# A nanobody against PTS sugar transporter subunit IIB

Target, PTS sugar transporter subunit IIB from Oscillospiraceae: MDITSKKFNILACCAAGNGCCQLVSLKVKRVFTKLGLKCNVEANTVSVGKAIGQKYDVVYCSVSLEPQFADAKRKGAHVIPLKNIMSEAEIEEKTRAYLDELSKA

Starting nanobody: QVQLVESGGGLVQAGGSLRLSCAASGRTFSAYGFAWFRQAPGKEREFVAAVDRDDITVYADSVKGRFTISRDNAKNTVFLQMNSLKPEDTAVYYCAAWEDRDDYETDEVELYWGQGTQVTVSS

Modelled complex:
Amino acid sequence: MDITSKKFNILACCAAGNGCCQLVSLKVKRVFTKLGLKCNVEANTVSVGKAIGQKYDVVYCSVSLEPQFADAKRKGAHVIPLKNIMSEAEIEEKTRAYLDELSKA
Amino acid sequence: QVQLVESGGGLVQAGGSLRLSCAASGRTFSAYGFAWFRQAPGKEREFVAAVDRDDITVYADSVKGRFTISRDNAKNTVFLQMNSLKPEDTAVYYCAAWEDRDDYETDEVELYWGQGTQVTVSS
Repeated sequence: MDITSKKFNILACCAAGNGCCQLVSLKVKRVFTKLGLKCNVEANTVSVGKAIGQKYDVVYCSVSLEPQFADAKRKGAHVIPLKNIMSEAEIEEKTRAYLDELSKA
Repeated sequence: QVQLVESGGGLVQAGGSLRLSCAASGRTFSAYGFAWFRQAPGKEREFVAAVDRDDITVYADSVKGRFTISRDNAKNTVFLQMNSLKPEDTAVYYCAAWEDRDDYETDEVELYWGQGTQVTVSS
């Protein structure tokens, strides 16, 4: 797939009532911008995200929340779990791996 | 380590515009990220918009396309331009800041808060 013309729809999920989701959204958007890719990043709670995650190109969440996305993955969601949601290096590494797989499809 | 003072709130008719300012004092404004939150009576504080140290921005869905966050590092000031205001935008608006580092060891980030400025949108 040619990913350079695509606008990615991205979901960042964290625990309800946590402002850190929006900081993760900034980090993810920062990474996509550095890679020269277009994106729209939305943040939501895990309870919403697990129901609608398959409607996004990719979902970012902490590793502790990943099990809650089992049904979304079955429905086709691609989920990137993060050990440290504030680590730009981890986000970039895992984003590059995702994009490499996507470009081969 | 950063002090934040909001201003620019007030009463405005629906459909109108308002520009909020957040003056930051303390060390190294350019190393901080900034956000706007709001809290309506009887509701929990909710996210509005954020900008990082390199002008990357994110917005809540409810304000996207109507509100613009920006920063002026020379003036140590963050702005929220609010257009097409609705009665539902009525709230106390708070400026928040965090150290915008890429070397955090954990995902625990401290937010520093301003005192808030009231925005009232009449129909």

The site centres on a helical stretch of the target carrying L23, L26, K27, K29 and R30, along with the loop from K83 to S87 and the helical E88 and A89. The nanobody approaches with CDR2, CDR3 and some framework residues. Numbering is sequential along each chain, with no antibody scheme.

None of these nanobodies has been made or assayed; all structures and binding effects are computed. Each variant is built on and compared with the baseline, the best design so far.

## The helix and its neighbouring loop

Q: Binder I56 lies against target K29, R30 and T33, while R101 and Y104 make backbone hydrogen bonds to target K27 and N84. Y104 also touches target M86. What does I56→L/R101→W/Y104→L do?

A: Predicted affinity falls, and the variant is dropped. The pose shifts: L56 touches only R30, W101 bonds to N84 instead of K27, and L104 leaves M86. Thinner packing may be responsible, but no single mutation can be blamed.

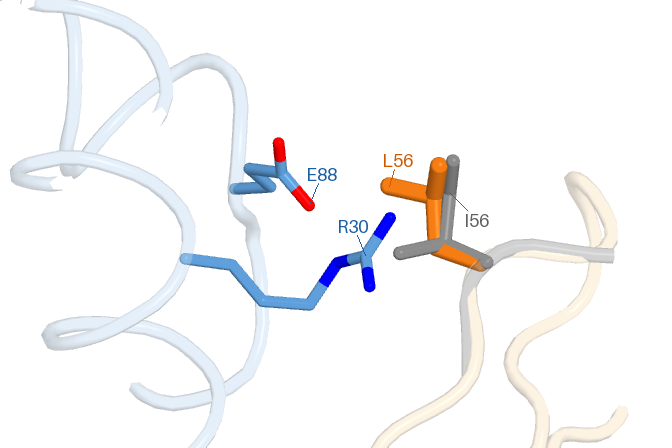
I56→L near target R30 and E88, with the old binder laid onto the new pose, the old side chain gray, the new one orange and target residues blue. Each close-up shows one of several predicted models, with close polar atoms joined by dashes; the discussion ignores those that don't recur across predictions.

Q: In CDR2, D54 rests against target R30 and forms a salt bridge with it. How does D54→L fare?

A: Computed binding goes up, and L54 enters the baseline. Leucine still lies against R30, which gains salt bridges with binder D100 and D102 as D100 leaves target K27. Arginine's long aliphatic stem probably suits a nonpolar neighbour, provided other acids attend to its charge.

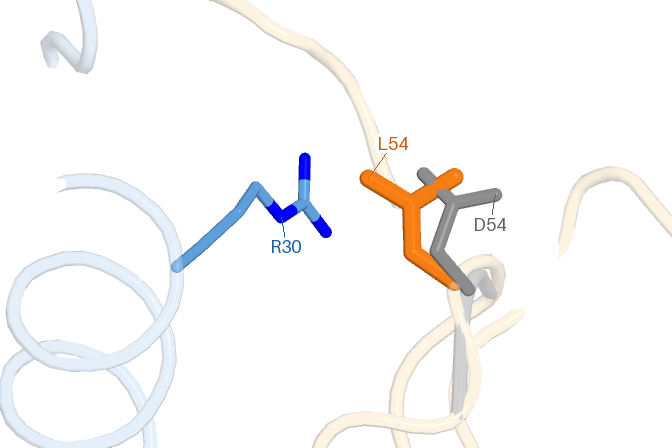
D54→L beside target R30.

Q: V109 in CDR3 sits on target L23 and M86. What follows from V109→P?

A: Predicted affinity holds about level, so valine stays. Proline touches the same residues, apparently filling the same small nonpolar role. The salt bridge between binder D102 and target R30 disappears at no evident cost.

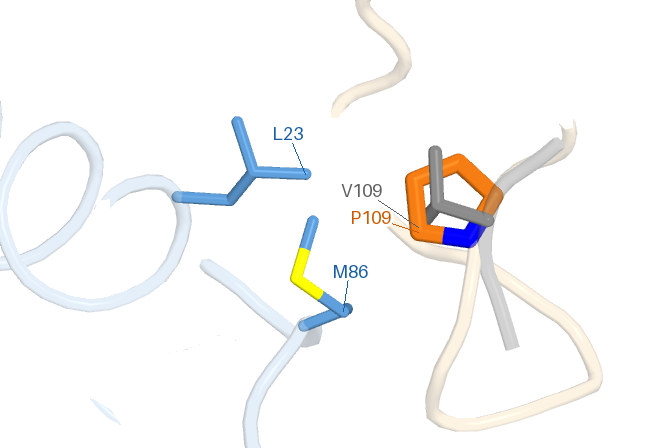
V109→P with target L23 and M86.

Q: T106 in CDR3 only grazes target N84 and M86. Does T106→S matter?

A: Computed binding hardly moves, and the baseline stands. Serine is just as peripheral, so the missing methyl group probably contributed little.

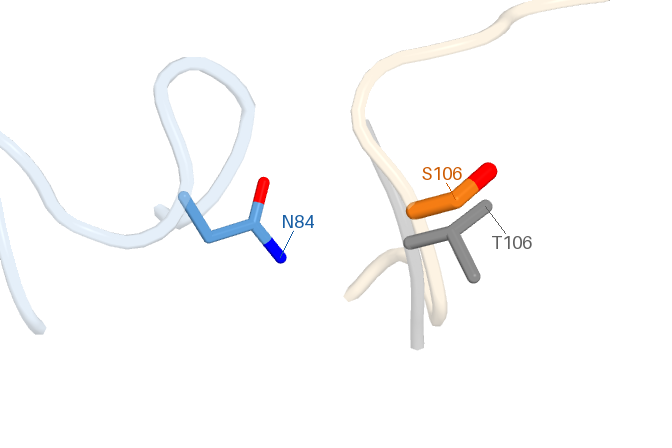
T106→S near target N84.

## CDR2 and the target's basic residues

Q: Binder V58 nestles against target S25 and L26. What is the effect of V58→M?

A: Predicted affinity falls, and V58 is retained. Methionine reaches the same residues, but binder I56 loses its contact with L26. A longer, flexible side chain may disturb the packing that compact valine allows.

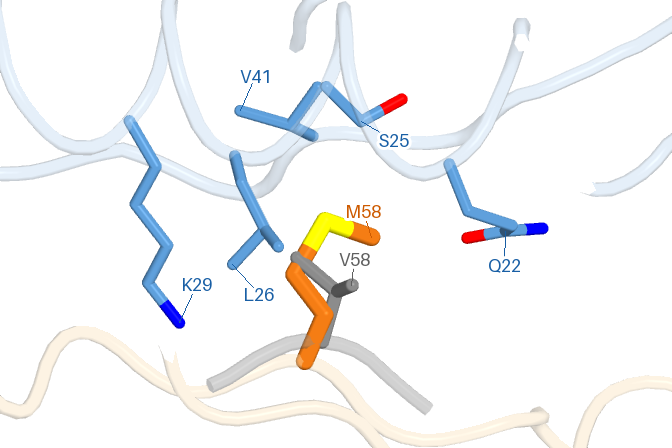
V58→M among target Q22, S25, L26, K29 and V41.

Q: Binder R53 puts a positive charge near target R30, and L54 leans on that same arginine. Y104 meets target N84 and M86. How does R53→N/L54→Y/Y104→Q compare?

A: Computed binding goes down, so the baseline is kept. N53 removes the like-charge pairing, while Y54 and Q104 preserve their predecessors' contacts. Binder D102 loses a backbone hydrogen bond to target K27, which pairs with D100 again. These changes neither clearly explain the decline nor single out a mutation.

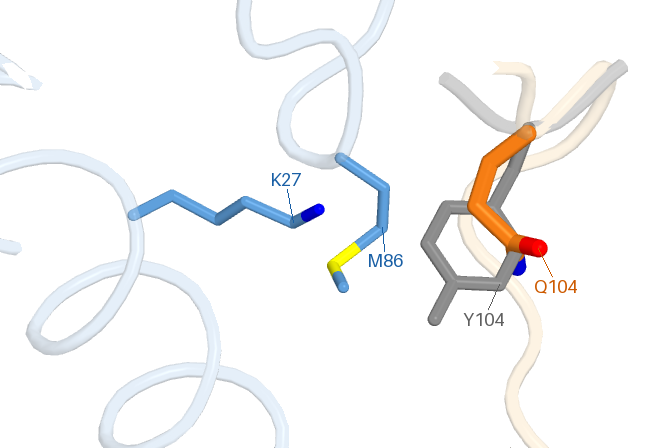
Y104→Q with target K27 and M86.

Q: With binder R53 near target R30, I56 across target L26, K29, R30 and T33, and V58 on S25 and L26, what comes of R53→P/I56→Y/V58→R?

A: Predicted affinity falls sharply, and all three are discarded. R58 adds hydrogen bonds to target Q22 and the V41 backbone, but Y56 misses L26 and T33, and P53 has no stable partner. Backbone hydrogen bonds from binder T57 to K29 and R101 to K27 also vanish. Together, the mutations seem to spoil the fit along the helix.

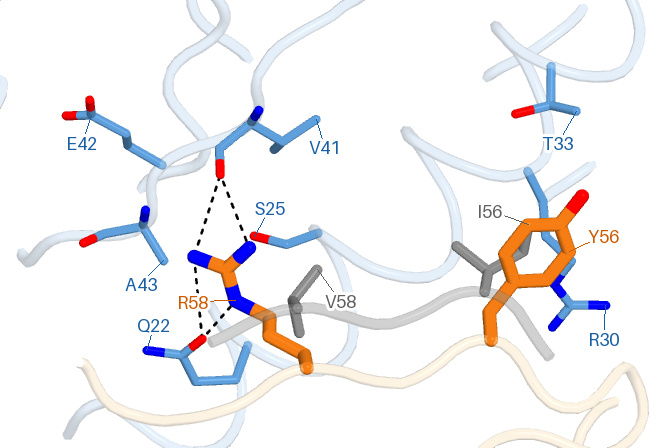
V58→R and I56→Y with target Q22, S25, R30, T33, V41, E42 and A43.

## CDR3 between the helix and the loop

Q: Binder D100 forms a salt bridge with target R30. What happens with D100→V?

A: Computed binding goes down steeply, and D100 stays. No reliable pose emerges, so new contacts cannot be read. Valine cannot pair with R30 or nearby K27, which suggests that this basic patch needs an acid here.

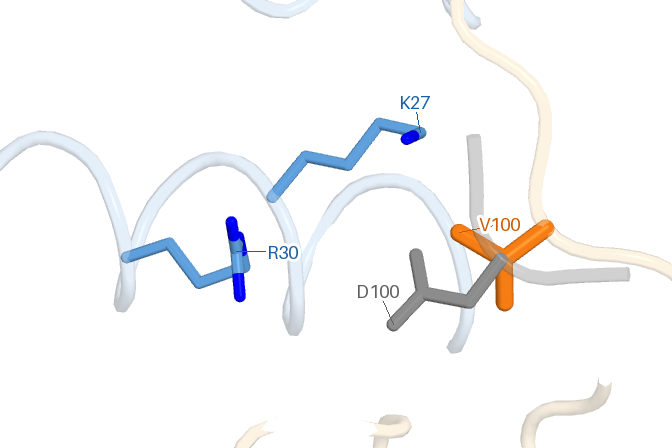
D100→V near target K27 and R30.

Q: Binder T106 sits at the fringe of target N84 and M86. What about T106→I?

A: Predicted affinity is essentially unchanged, and threonine remains. Isoleucine does settle against N84, but nonpolar contact with a polar loop residue seems to be worth little.

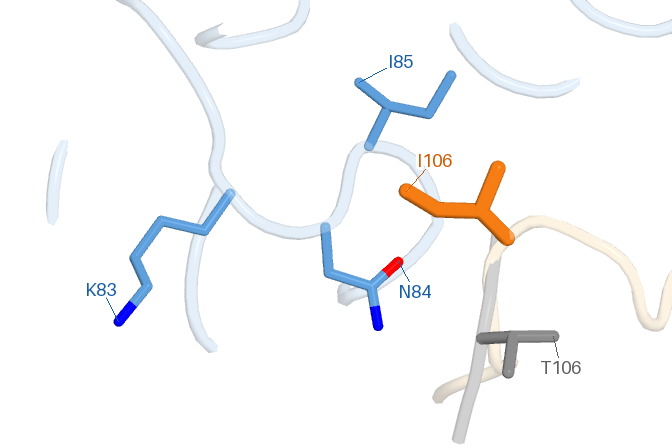
T106→I beside target K83, N84 and I85.

Q: Binder V109 covers target L23 and M86. How does V109→E turn out?

A: There is a large fall in predicted affinity, and the variant is set aside without a dependable pose. Glutamate would bring a charge against hydrophobic side chains, a likely penalty that both valine and proline avoid.

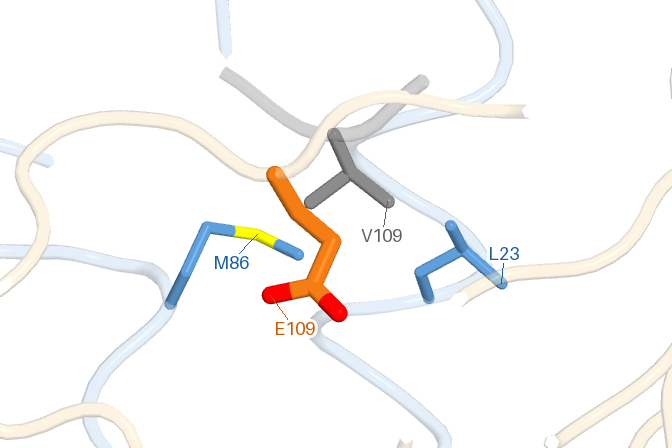
V109→E with target L23 and M86.

Q: D103 in CDR3 hydrogen-bonds to target S87 and to the backbone of E88 and A89. What does D103→E change?

A: Predicted affinity rises, and E103 is carried forward. It keeps the bonds to S87 and A89, gives up the one to E88, and now also lies against S87. The extra methylene may improve packing while leaving the carboxylate near the backbone NH groups of a helix start.

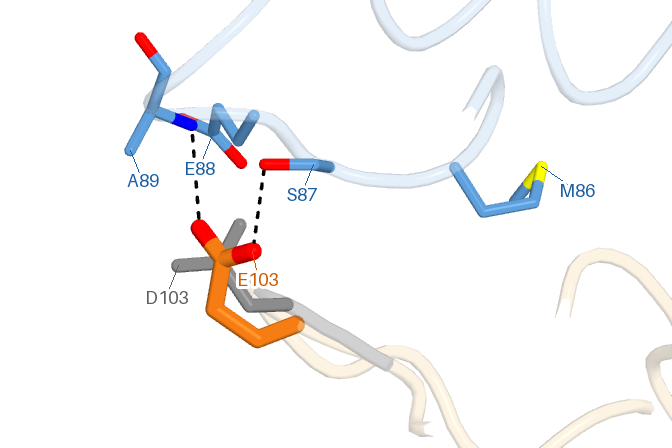
D103→E with target M86, S87, E88 and A89.

Q: With E103 in place, binder V109 still touches target L23 and M86. What does V109→P do in this setting?

A: Computed binding stays roughly where it was, and the baseline keeps valine. Proline again meets both residues, so the two side chains appear interchangeable here.

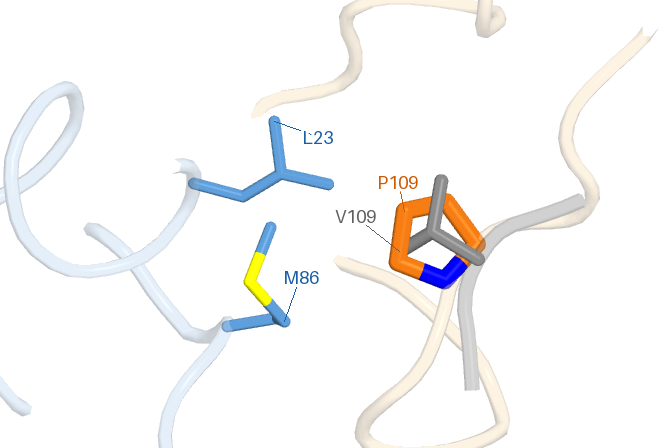
V109→P against target L23 and M86.

## Both binder loops and the edges of the site

Q: Binder D52 touches target L26 and R30, forming a salt bridge with the latter, and V58 contacts S25 and L26. D102 has a salt bridge to R30 and backbone hydrogen bonds to target K27 and E88. What results from D52→W/V58→I/D102→E?

A: Computed binding goes down by a wide margin, and nothing is kept. The complex cannot be modelled with confidence. Replacing an acidic partner of R30 with bulky tryptophan is a plausible cause, although the other mutations may contribute.

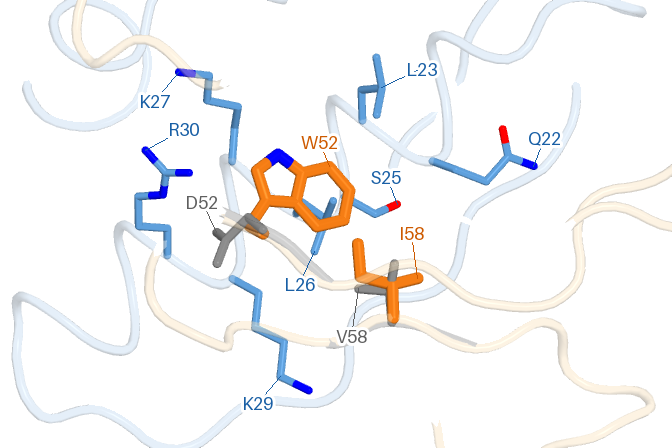
V58→I and D52→W, with the variant laid onto the earlier design's pose, near target Q22, L23, S25, L26, K27, K29 and R30.

Q: In CDR3, T106 skims target N84 and M86, E108 has no lasting target contact, and V109 rests on L23 and M86. How does T106→S/E108→Y/V109→P perform?

A: Predicted affinity rises, and all three join the baseline. Y108 reaches target C20, P109 holds L23 and M86, and S106 stays marginal, while binder D107 loses touch with target I85. Since the serine and proline were each neutral earlier, tyrosine's new nonpolar contact is the likeliest source, but E108→Y is never tried alone.

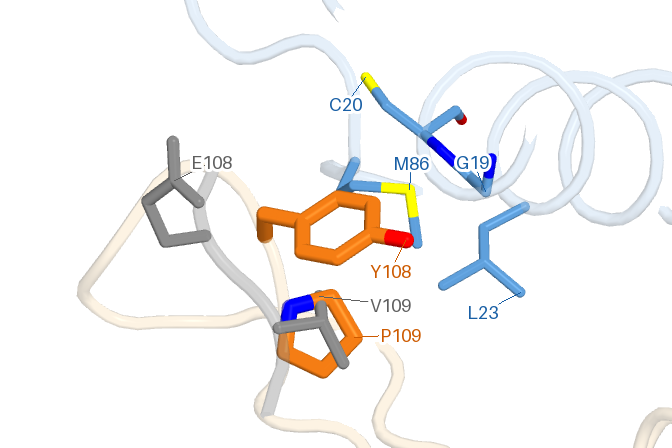
E108→Y and V109→P with target G19, C20, L23 and M86.

Q: Binder D102 makes backbone hydrogen bonds with target K27 and E88, and lies against E88 despite their shared negative charge. What is the result of D102→Y?

A: Computed binding goes down, leaving D102 in place. Tyrosine keeps the E88 backbone bond, touches target A89 and hydrogen-bonds to target E92. However, the K27 bond is lost, as is the bond from binder E103 to A89. The ring may displace the loop enough to outweigh its gains.

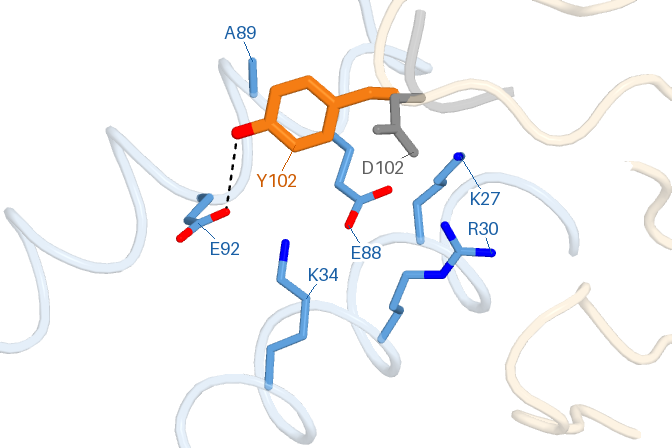
D102→Y with target K27, R30, K34, E88, A89 and E92.

Q: Binder Y104 lies on target M86. How does Y104→R fare?

A: Predicted affinity falls a long way, and tyrosine is kept. Arginine leaves M86 and merely brushes target N84. Binder D102 also loses its bond to target K27, and framework F37 its contact with target G19. A positive charge probably fits poorly beside methionine and nearby K27.

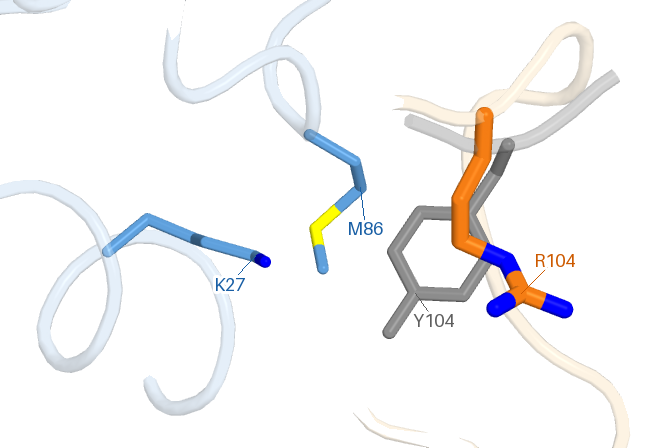
Y104→R near target K27 and M86.

## What the target asks of a binder

The best design overall carries D54→L/D103→E/T106→S/E108→Y/V109→P. Its predicted affinity is far above that of the start, and its interface is modelled with confidence.

Final nanobody: QVQLVESGGGLVQAGGSLRLSCAASGRTFSAYGFAWFRQAPGKEREFVAAVDRLDITVYADSVKGRFTISRDNAKNTVFLQMNSLKPEDTAVYYCAAWEDRDEYESDYPELYWGQGTQVTVSS

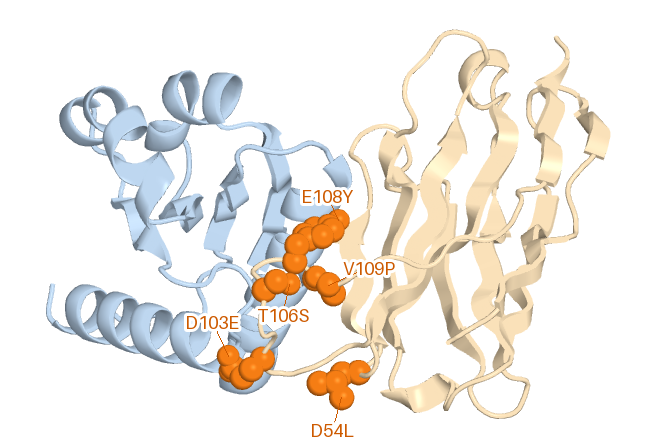
The whole final complex, with the target pale blue, the binder pale orange and side chains that differ from the start as orange spheres.

The predictions favor nonpolar cover for target L23, L26 and M86. Binder I56, V58 and W98 meet L26, tyrosine at 104 sits on M86, and valine or proline at 109 spans L23 and M86. Tyrosine at 108 probably helps by extending this cover to target C20.

Around target R30, they favor the binder's acids at 100 and probably 52, with leucine at 54 alongside. Glutamate at 103 suits the target's S87 to A89 segment, and aspartate at 102 preserves backbone bonds to K27 and E88. Binder position 106 accepts threonine, serine or isoleucine.

The predictions argue against glutamate at 109, arginine at 104, losing the acid at 100, and larger side chains such as methionine at 58 or tyrosine at 102. New contacts seem to be a poor trade when they cost established packing or backbone hydrogen bonds.